# Shaping a minibinder for the minor tail protein

The target is the minor tail protein: MTTVKQHKRSYANYLGSLGGTPEEPKNTVAPSITGTAQVGGTLTSNGGTWTGRPTPNLSRVWSAGGVVIVGATGLTYDPIVGDIGKTITVSVTGYSHEGRVTVTSIATTAVIGAE

The starting minibinder: SSDEEEDRRMFREMYRRFGGVSPAMRRLIDNMRQSHRENSAGWSREERRAKFASNIAFLEEEEEEELARQAA

Folding the sequences together gives this model.
Amino acid sequence: MTTVKQHKRSYANYLGSLGGTPEEPKNTVAPSITGTAQVGGTLTSNGGTWTGRPTPNLSRVWSAGGVVIVGATGLTYDPIVGDIGKTITVSVTGYSHEGRVTVTSIATTAVIGAE
Amino acid sequence: SSDEEEDRRMFREMYRRFGGVSPAMRRLIDNMRQSHRENSAGWSREERRAKFASNIAFLEEEEEEELARQAA
């Protein structure tokens, strides 16, 4: 039985996967963070490795101490004074018309103050 | 390149169709554009077209849900 939403997804799957089988997003290598967990430093996300047909879009949100940092959705995050003593994570969502999956990185060390 | 120019045209159309629906919809398109920059190297013209069709289908569904929320 096909609903209106399923019909749209089936049509988009055909167009989006030309000659391939549609596949939901799946993370195969976890996201990670590199850089210096320090005020004045820059943390850079690596989104990990993802499969899916079509290739998933990736979105990000950064968290400090397990609390989402409002507006921090870029590829990088520069820790602020309010982050001192907290660890930083990035949650990466892979999404397409086939579905959405969110995976959170391992946390950084606690943010330290500027030198 | 002509691929980059066509991508810009396609994203302009997505913003035109969906960008005024809500700030959330605009942010979604912003994110799709960033993901496209990260992933599209090496895609054939057909793969690029398919990806835009997929993104548009996703946006159509999100628009329907957003407009229902606004009407509630």

The structures and effects described here come from a structural model, so they are plausible predictions that no experiment has checked.

## The surface around target Asn57, Arg60 and Tyr95

Trial 1: What does p.Lys51Trp do in the binder's third helix?

Prediction: It is expected to make a much stronger binder, and becomes the incumbent, the design to beat. Lysine hydrogen-bonds to target Asn57 and the Thr55 backbone. Tryptophan keeps a bond to Asn57 and lays its ring against that residue and target Pro54. The added packing may explain the gain, along with new binder contacts at target Tyr14 and His97.

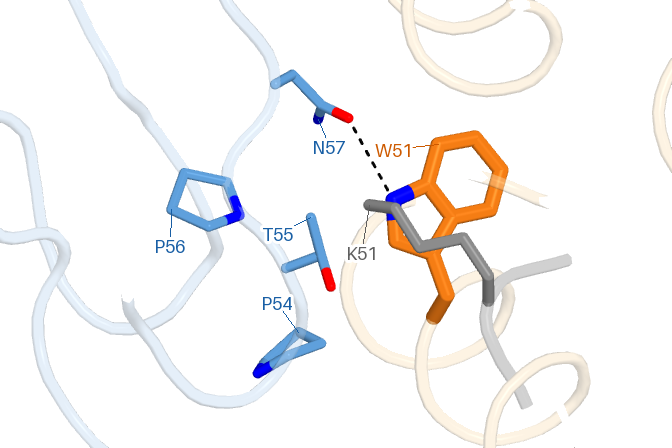
Mutation p.Lys51Trp near target Pro54 and Asn57, with the old side chain gray, the new one orange and target residues blue. The close-ups each come from a single predicted structure, whose polar contacts are dashed; the text goes by what most predictions agree on, which may be fewer bonds.

Trial 2: How does p.Glu38Tyr fare in the second helix?

Prediction: The effect is strongly negative. Binder Glu38 forms a salt bridge with target Arg60, which neutral tyrosine cannot replace. The model finds no reliable placement for this variant, suggesting that the charge pair matters.

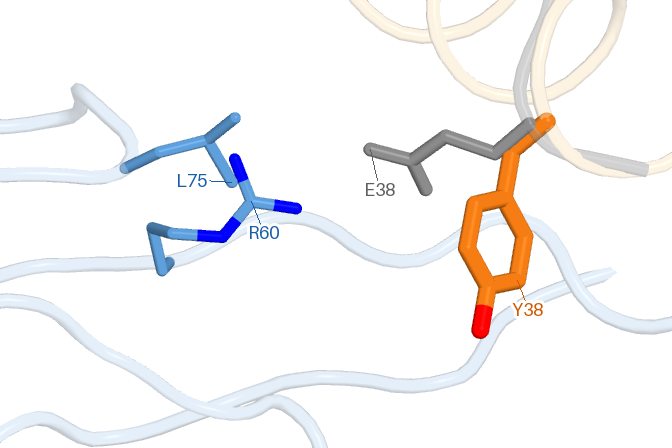
Mutation p.Glu38Tyr beside target Arg60 and Leu75.

Trial 3: What follows from p.Ser54Asn in the third helix?

Prediction: Binding becomes far less likely, by the model. Serine fits against target Pro54 and hydrogen-bonds to the His97 backbone. The larger asparagine may fit less comfortably, though its bound structure is uncertain.

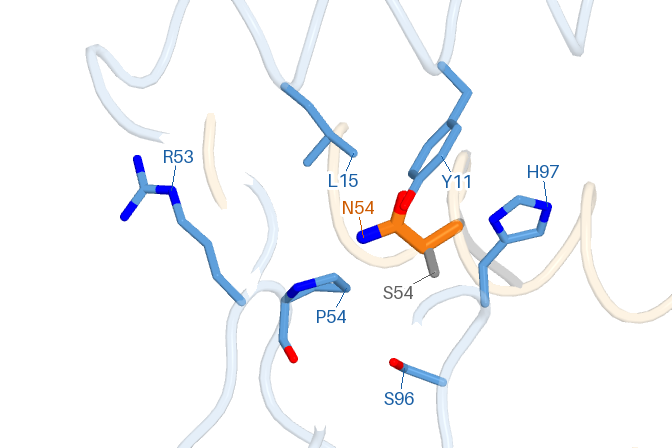
Mutation p.Ser54Asn overlaid on the earlier pose, near target Pro54 and His97.

Trial 4: What about an aromatic ring in the second helix, p.Leu28Phe?

Prediction: It is predicted to diminish binding sharply. Both side chains rest on target Tyr95, while binder Ala50 loses touch with target Leu18. These contacts do little to explain so large a drop.

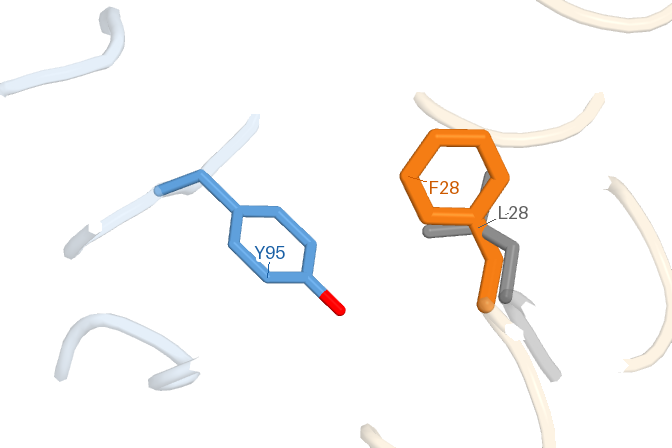
Mutation p.Leu28Phe beside target Tyr95.

Trial 5: How do p.Gln34Asn, p.Glu47Arg, p.Asn55Val and p.Glu60Asp work together?

Prediction: A much weaker binder is expected, with no dependable bound structure. Valine cannot make binder Asn55's hydrogen bond to target Asn57, and aspartate shortens a side chain that meets target Lys8. Binder Gln34 only grazes the target and Glu47 has no lasting contact, but no mutation can be singled out.

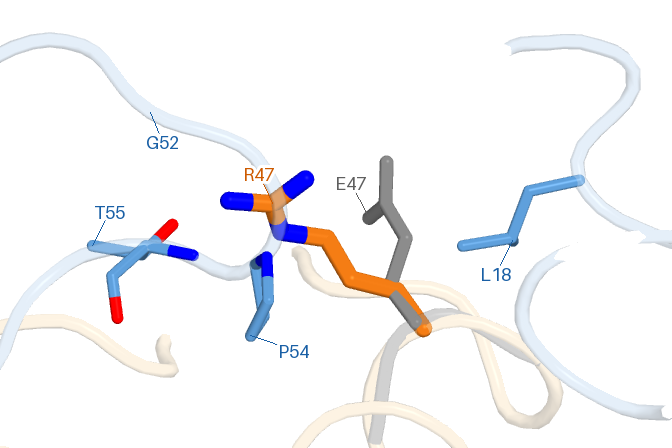
Mutation p.Glu47Arg overlaid on the earlier pose, near target Leu18, Pro54 and Thr55.

## The target's Thr55 loop and its surroundings

Trial 6: What happens with p.Asn39Arg in the second helix?

Prediction: It is predicted to boost binding, and joins Trp51 in the incumbent. Asparagine lies against target Thr55. Arginine keeps that contact and adds a hydrogen bond to the target's Pro56 backbone, plausibly helped by its longer reach.

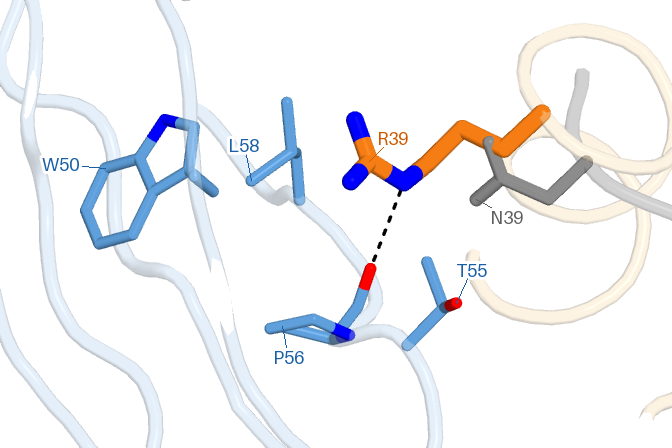
Mutation p.Asn39Arg near target Thr55, Pro56 and Leu58.

Trial 7: How does the third helix respond to p.Ser54Trp, p.Ile56Trp, p.Glu60Trp and p.Glu62Trp?

Prediction: The design is far less likely to bind, and the model cannot place it reliably. A bulky ring replaces the serine nestled among target Tyr14, Pro54 and His97, and binder Glu62 gives up the charge that pairs with target Arg100. The other replaced residues have little or no target contact. Crowding and charge loss are both possible causes.

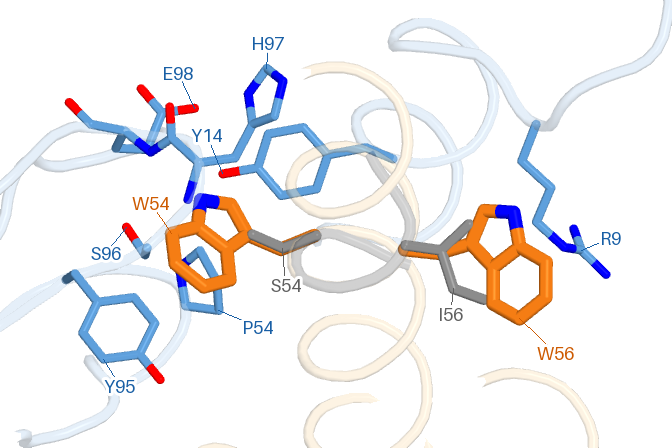
Mutations p.Ser54Trp and p.Ile56Trp overlaid on the earlier pose, near target Tyr14, Pro54 and His97.

Trial 8: What does p.Trp51Asn do on its own?

Prediction: The predicted effect is large and negative. Asparagine bonds to the target's Thr55 backbone but gives up tryptophan's packing and hydrogen bond at Asn57. Binder Ser54 gains contact with target His97, while packing is lost at target Tyr14, Leu18 and Tyr95. In this design, the ring seems to support the wider interface.

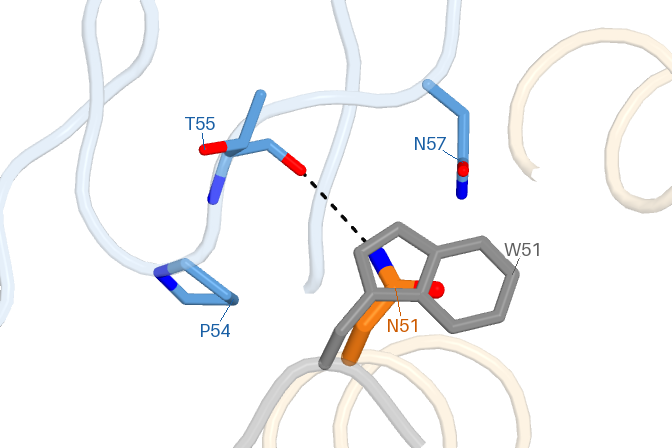
Mutation p.Trp51Asn near target Pro54, Thr55 and Asn57.

Trial 9: What comes of p.Glu38Gly?

Prediction: Modelled binding falls steeply, leaving the complex uncertain. Like tyrosine, glycine cannot form the salt bridge to target Arg60, and it may also loosen the helix. Similar results from such different sizes point to the missing charge.

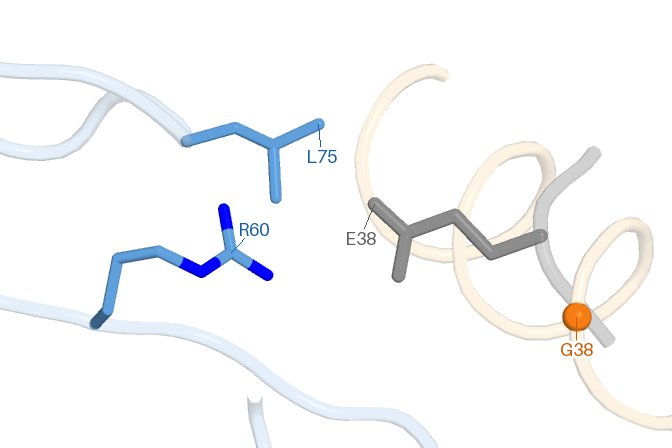
Mutation p.Glu38Gly beside target Arg60 and Leu75.

Trial 10: Does reversing a second-helix charge with p.Arg26Glu matter?

Prediction: The variant is expected to be a far weaker binder, and has no trustworthy pose. Binder Arg26 makes no consistent contact with the target, so the contacts leave this result unexplained.

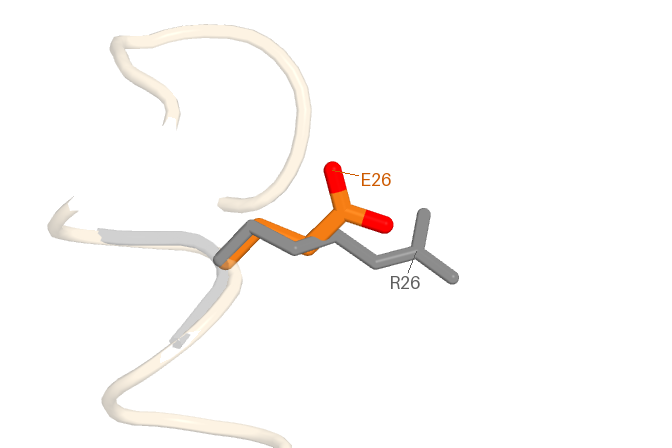
Mutation p.Arg26Glu overlaid on the earlier pose, with no target residue close enough to draw.

## The third helix opposite target Tyr11 and His97

Trial 11: What is the combined effect of p.Trp51Asn, p.Ala57Leu, p.Phe58Met and p.Gln70Arg?

Prediction: The predicted effect is positive, and all four mutations enter the incumbent alongside Arg39. Where binder Ala57 touches only target His97, leucine also reaches Lys8 and Tyr11. Binder Met58 retains phenylalanine's contacts with target Tyr95 and Ser96, trading Arg100 for His97. Binder Asn51 hydrogen-bonds to both target Asn57 and the Thr55 backbone, while Arg70, like the glutamine it replaces, finds no steady partner.

The binder also shifts, bringing its Ser54 against target His97 and shedding some packing at target Ser17, Leu18 and Thr55. Because p.Trp51Asn alone is strongly unfavorable, its companions evidently compensate. Leucine's greater nonpolar surface is a plausible contributor, but is not tested alone.

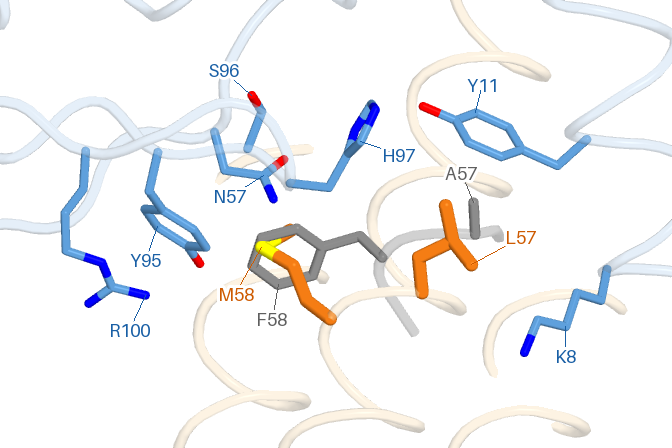
Mutations p.Phe58Met and p.Ala57Leu near target Lys8, Tyr11, Tyr95 and His97.

Trial 12: Where do p.Gly19Ala, p.Arg26Val, p.Asn51Trp and p.Leu57Ala lead?

Prediction: Together they are predicted to diminish binding greatly, and no clear pose emerges. Alanine lacks leucine's reach toward target Lys8 and Tyr11, and tryptophan replaces the asparagine bonded to target Thr55 and Asn57. Binder Gly19 and Arg26 lack steady target contacts, but trial 10 shows that such positions can matter, so the cause stays open.

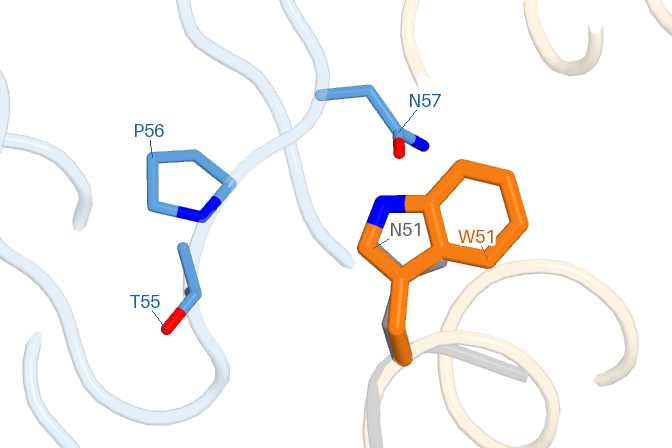
Mutation p.Asn51Trp overlaid on the earlier pose, near target Thr55, Pro56 and Asn57.

Trial 13: What does p.Ala53Pro do?

Prediction: The model rates binding as much less likely and cannot settle on a complex. Binder Ala53 sits against target Tyr11. Proline lacks the backbone amide hydrogen that a helix uses, so it probably distorts this stretch of the interface.

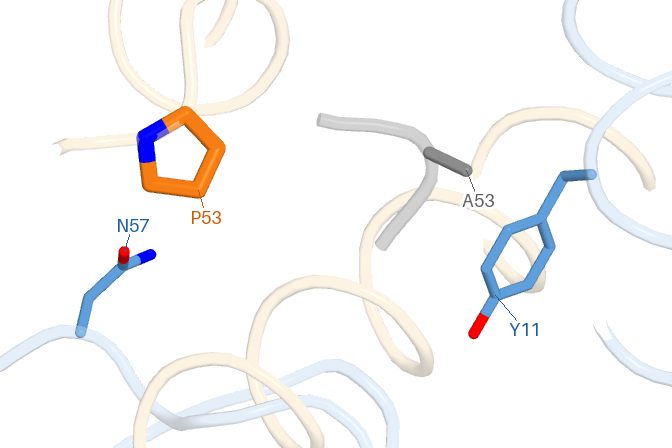
Mutation p.Ala53Pro overlaid on the earlier pose, near target Tyr11 and Asn57.

## The loops carrying target Pro56 and His97

Trial 14: How does p.Arg39Trp compare with the incumbent?

Prediction: It is expected to be a weaker binder. Tryptophan keeps arginine's contact with target Leu58 and adds Gly47, but loses the hydrogen bond to the Pro56 backbone. Elsewhere, binder Arg49 meets target Tyr14 and binder Leu57 leaves target Tyr11. The new packing apparently does not repay the losses.

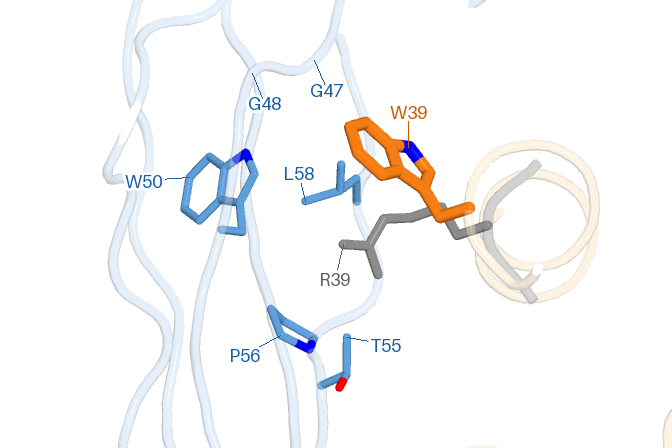
Mutation p.Arg39Trp near target Gly47, Pro56 and Leu58.

Trial 15: What changes with p.Asn51Leu?

Prediction: Expected binding is about the same, so the incumbent keeps Asn51. Similar in size but nonpolar, leucine exchanges hydrogen bonds to target Thr55 and Asn57 for packing against Pro54 and Asn57. The two kinds of contact appear roughly equivalent here.

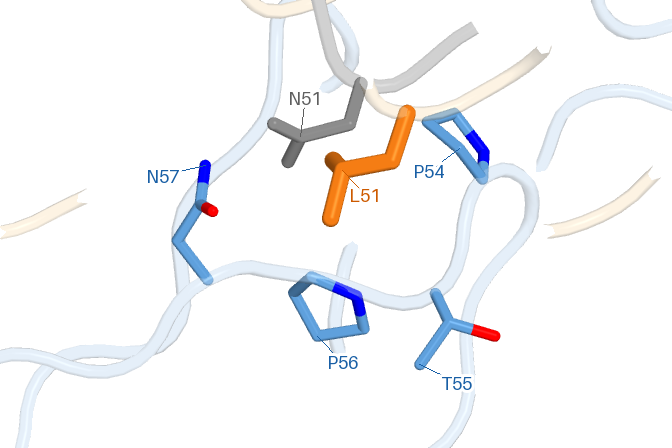
Mutation p.Asn51Leu near target Pro54, Thr55 and Asn57.

Trial 16: How does p.Ser54Asn fare in the shifted interface?

Prediction: The effect is again strongly negative. Asparagine keeps the bond to the target's His97 backbone, adds one to Tyr11, and touches Pro54 and Ser96, while other binder residues gain contacts at target Leu75 and His97. However, serine's packing and side-chain bond with His97 disappear, as does binder Asn51's bond to target Thr55. Precise fit seems to count for more than added contact.

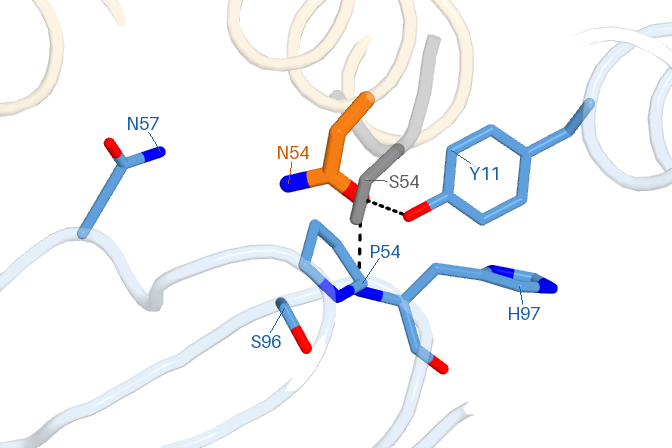
Mutation p.Ser54Asn near target Tyr11, Pro54, Ser96 and His97.

## The whole interface

The best design comes from trial 11 and is predicted to bind far better than the start, with a confidently modelled interface. Its net mutations are p.Asn39Arg, p.Lys51Asn, p.Ala57Leu, p.Phe58Met and p.Gln70Arg.

Its sequence: SSDEEEDRRMFREMYRRFGGVSPAMRRLIDNMRQSHRERSAGWSREERRANFASNILMLEEEEEEELARRAA

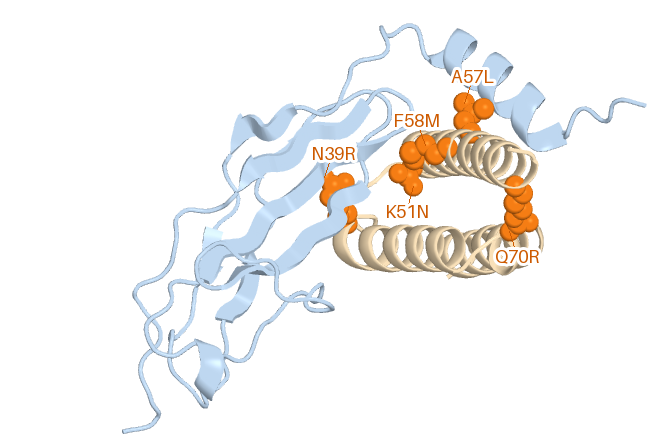
The final complex, with the target pale blue, the binder pale orange and side chains that differ from the start as orange spheres.

On the binder's second helix, the predictions favor a negative charge at position 38 for target Arg60, and arginine at 39 to reach the target's Pro56 backbone. Binder Leu28, Asn31 and Met32 gather around target Tyr95, with leucine preferred to phenylalanine at 28.

On the third helix, they favor a small, hydrogen-bonding serine at 54 beside target His97. Nonpolar Leu57 and Met58 cover target Tyr11, Tyr95 and His97, although their support comes only from a combined change. Binder position 51 depends on its setting: tryptophan is strongly preferred in the earlier designs, while asparagine and leucine serve about equally in the final one.

The predictions argue against enlarging binder Ser54, removing Glu38's charge or putting proline at 53. They also urge care away from the interface, where reversing the charge of binder Arg26 carries a heavy predicted cost.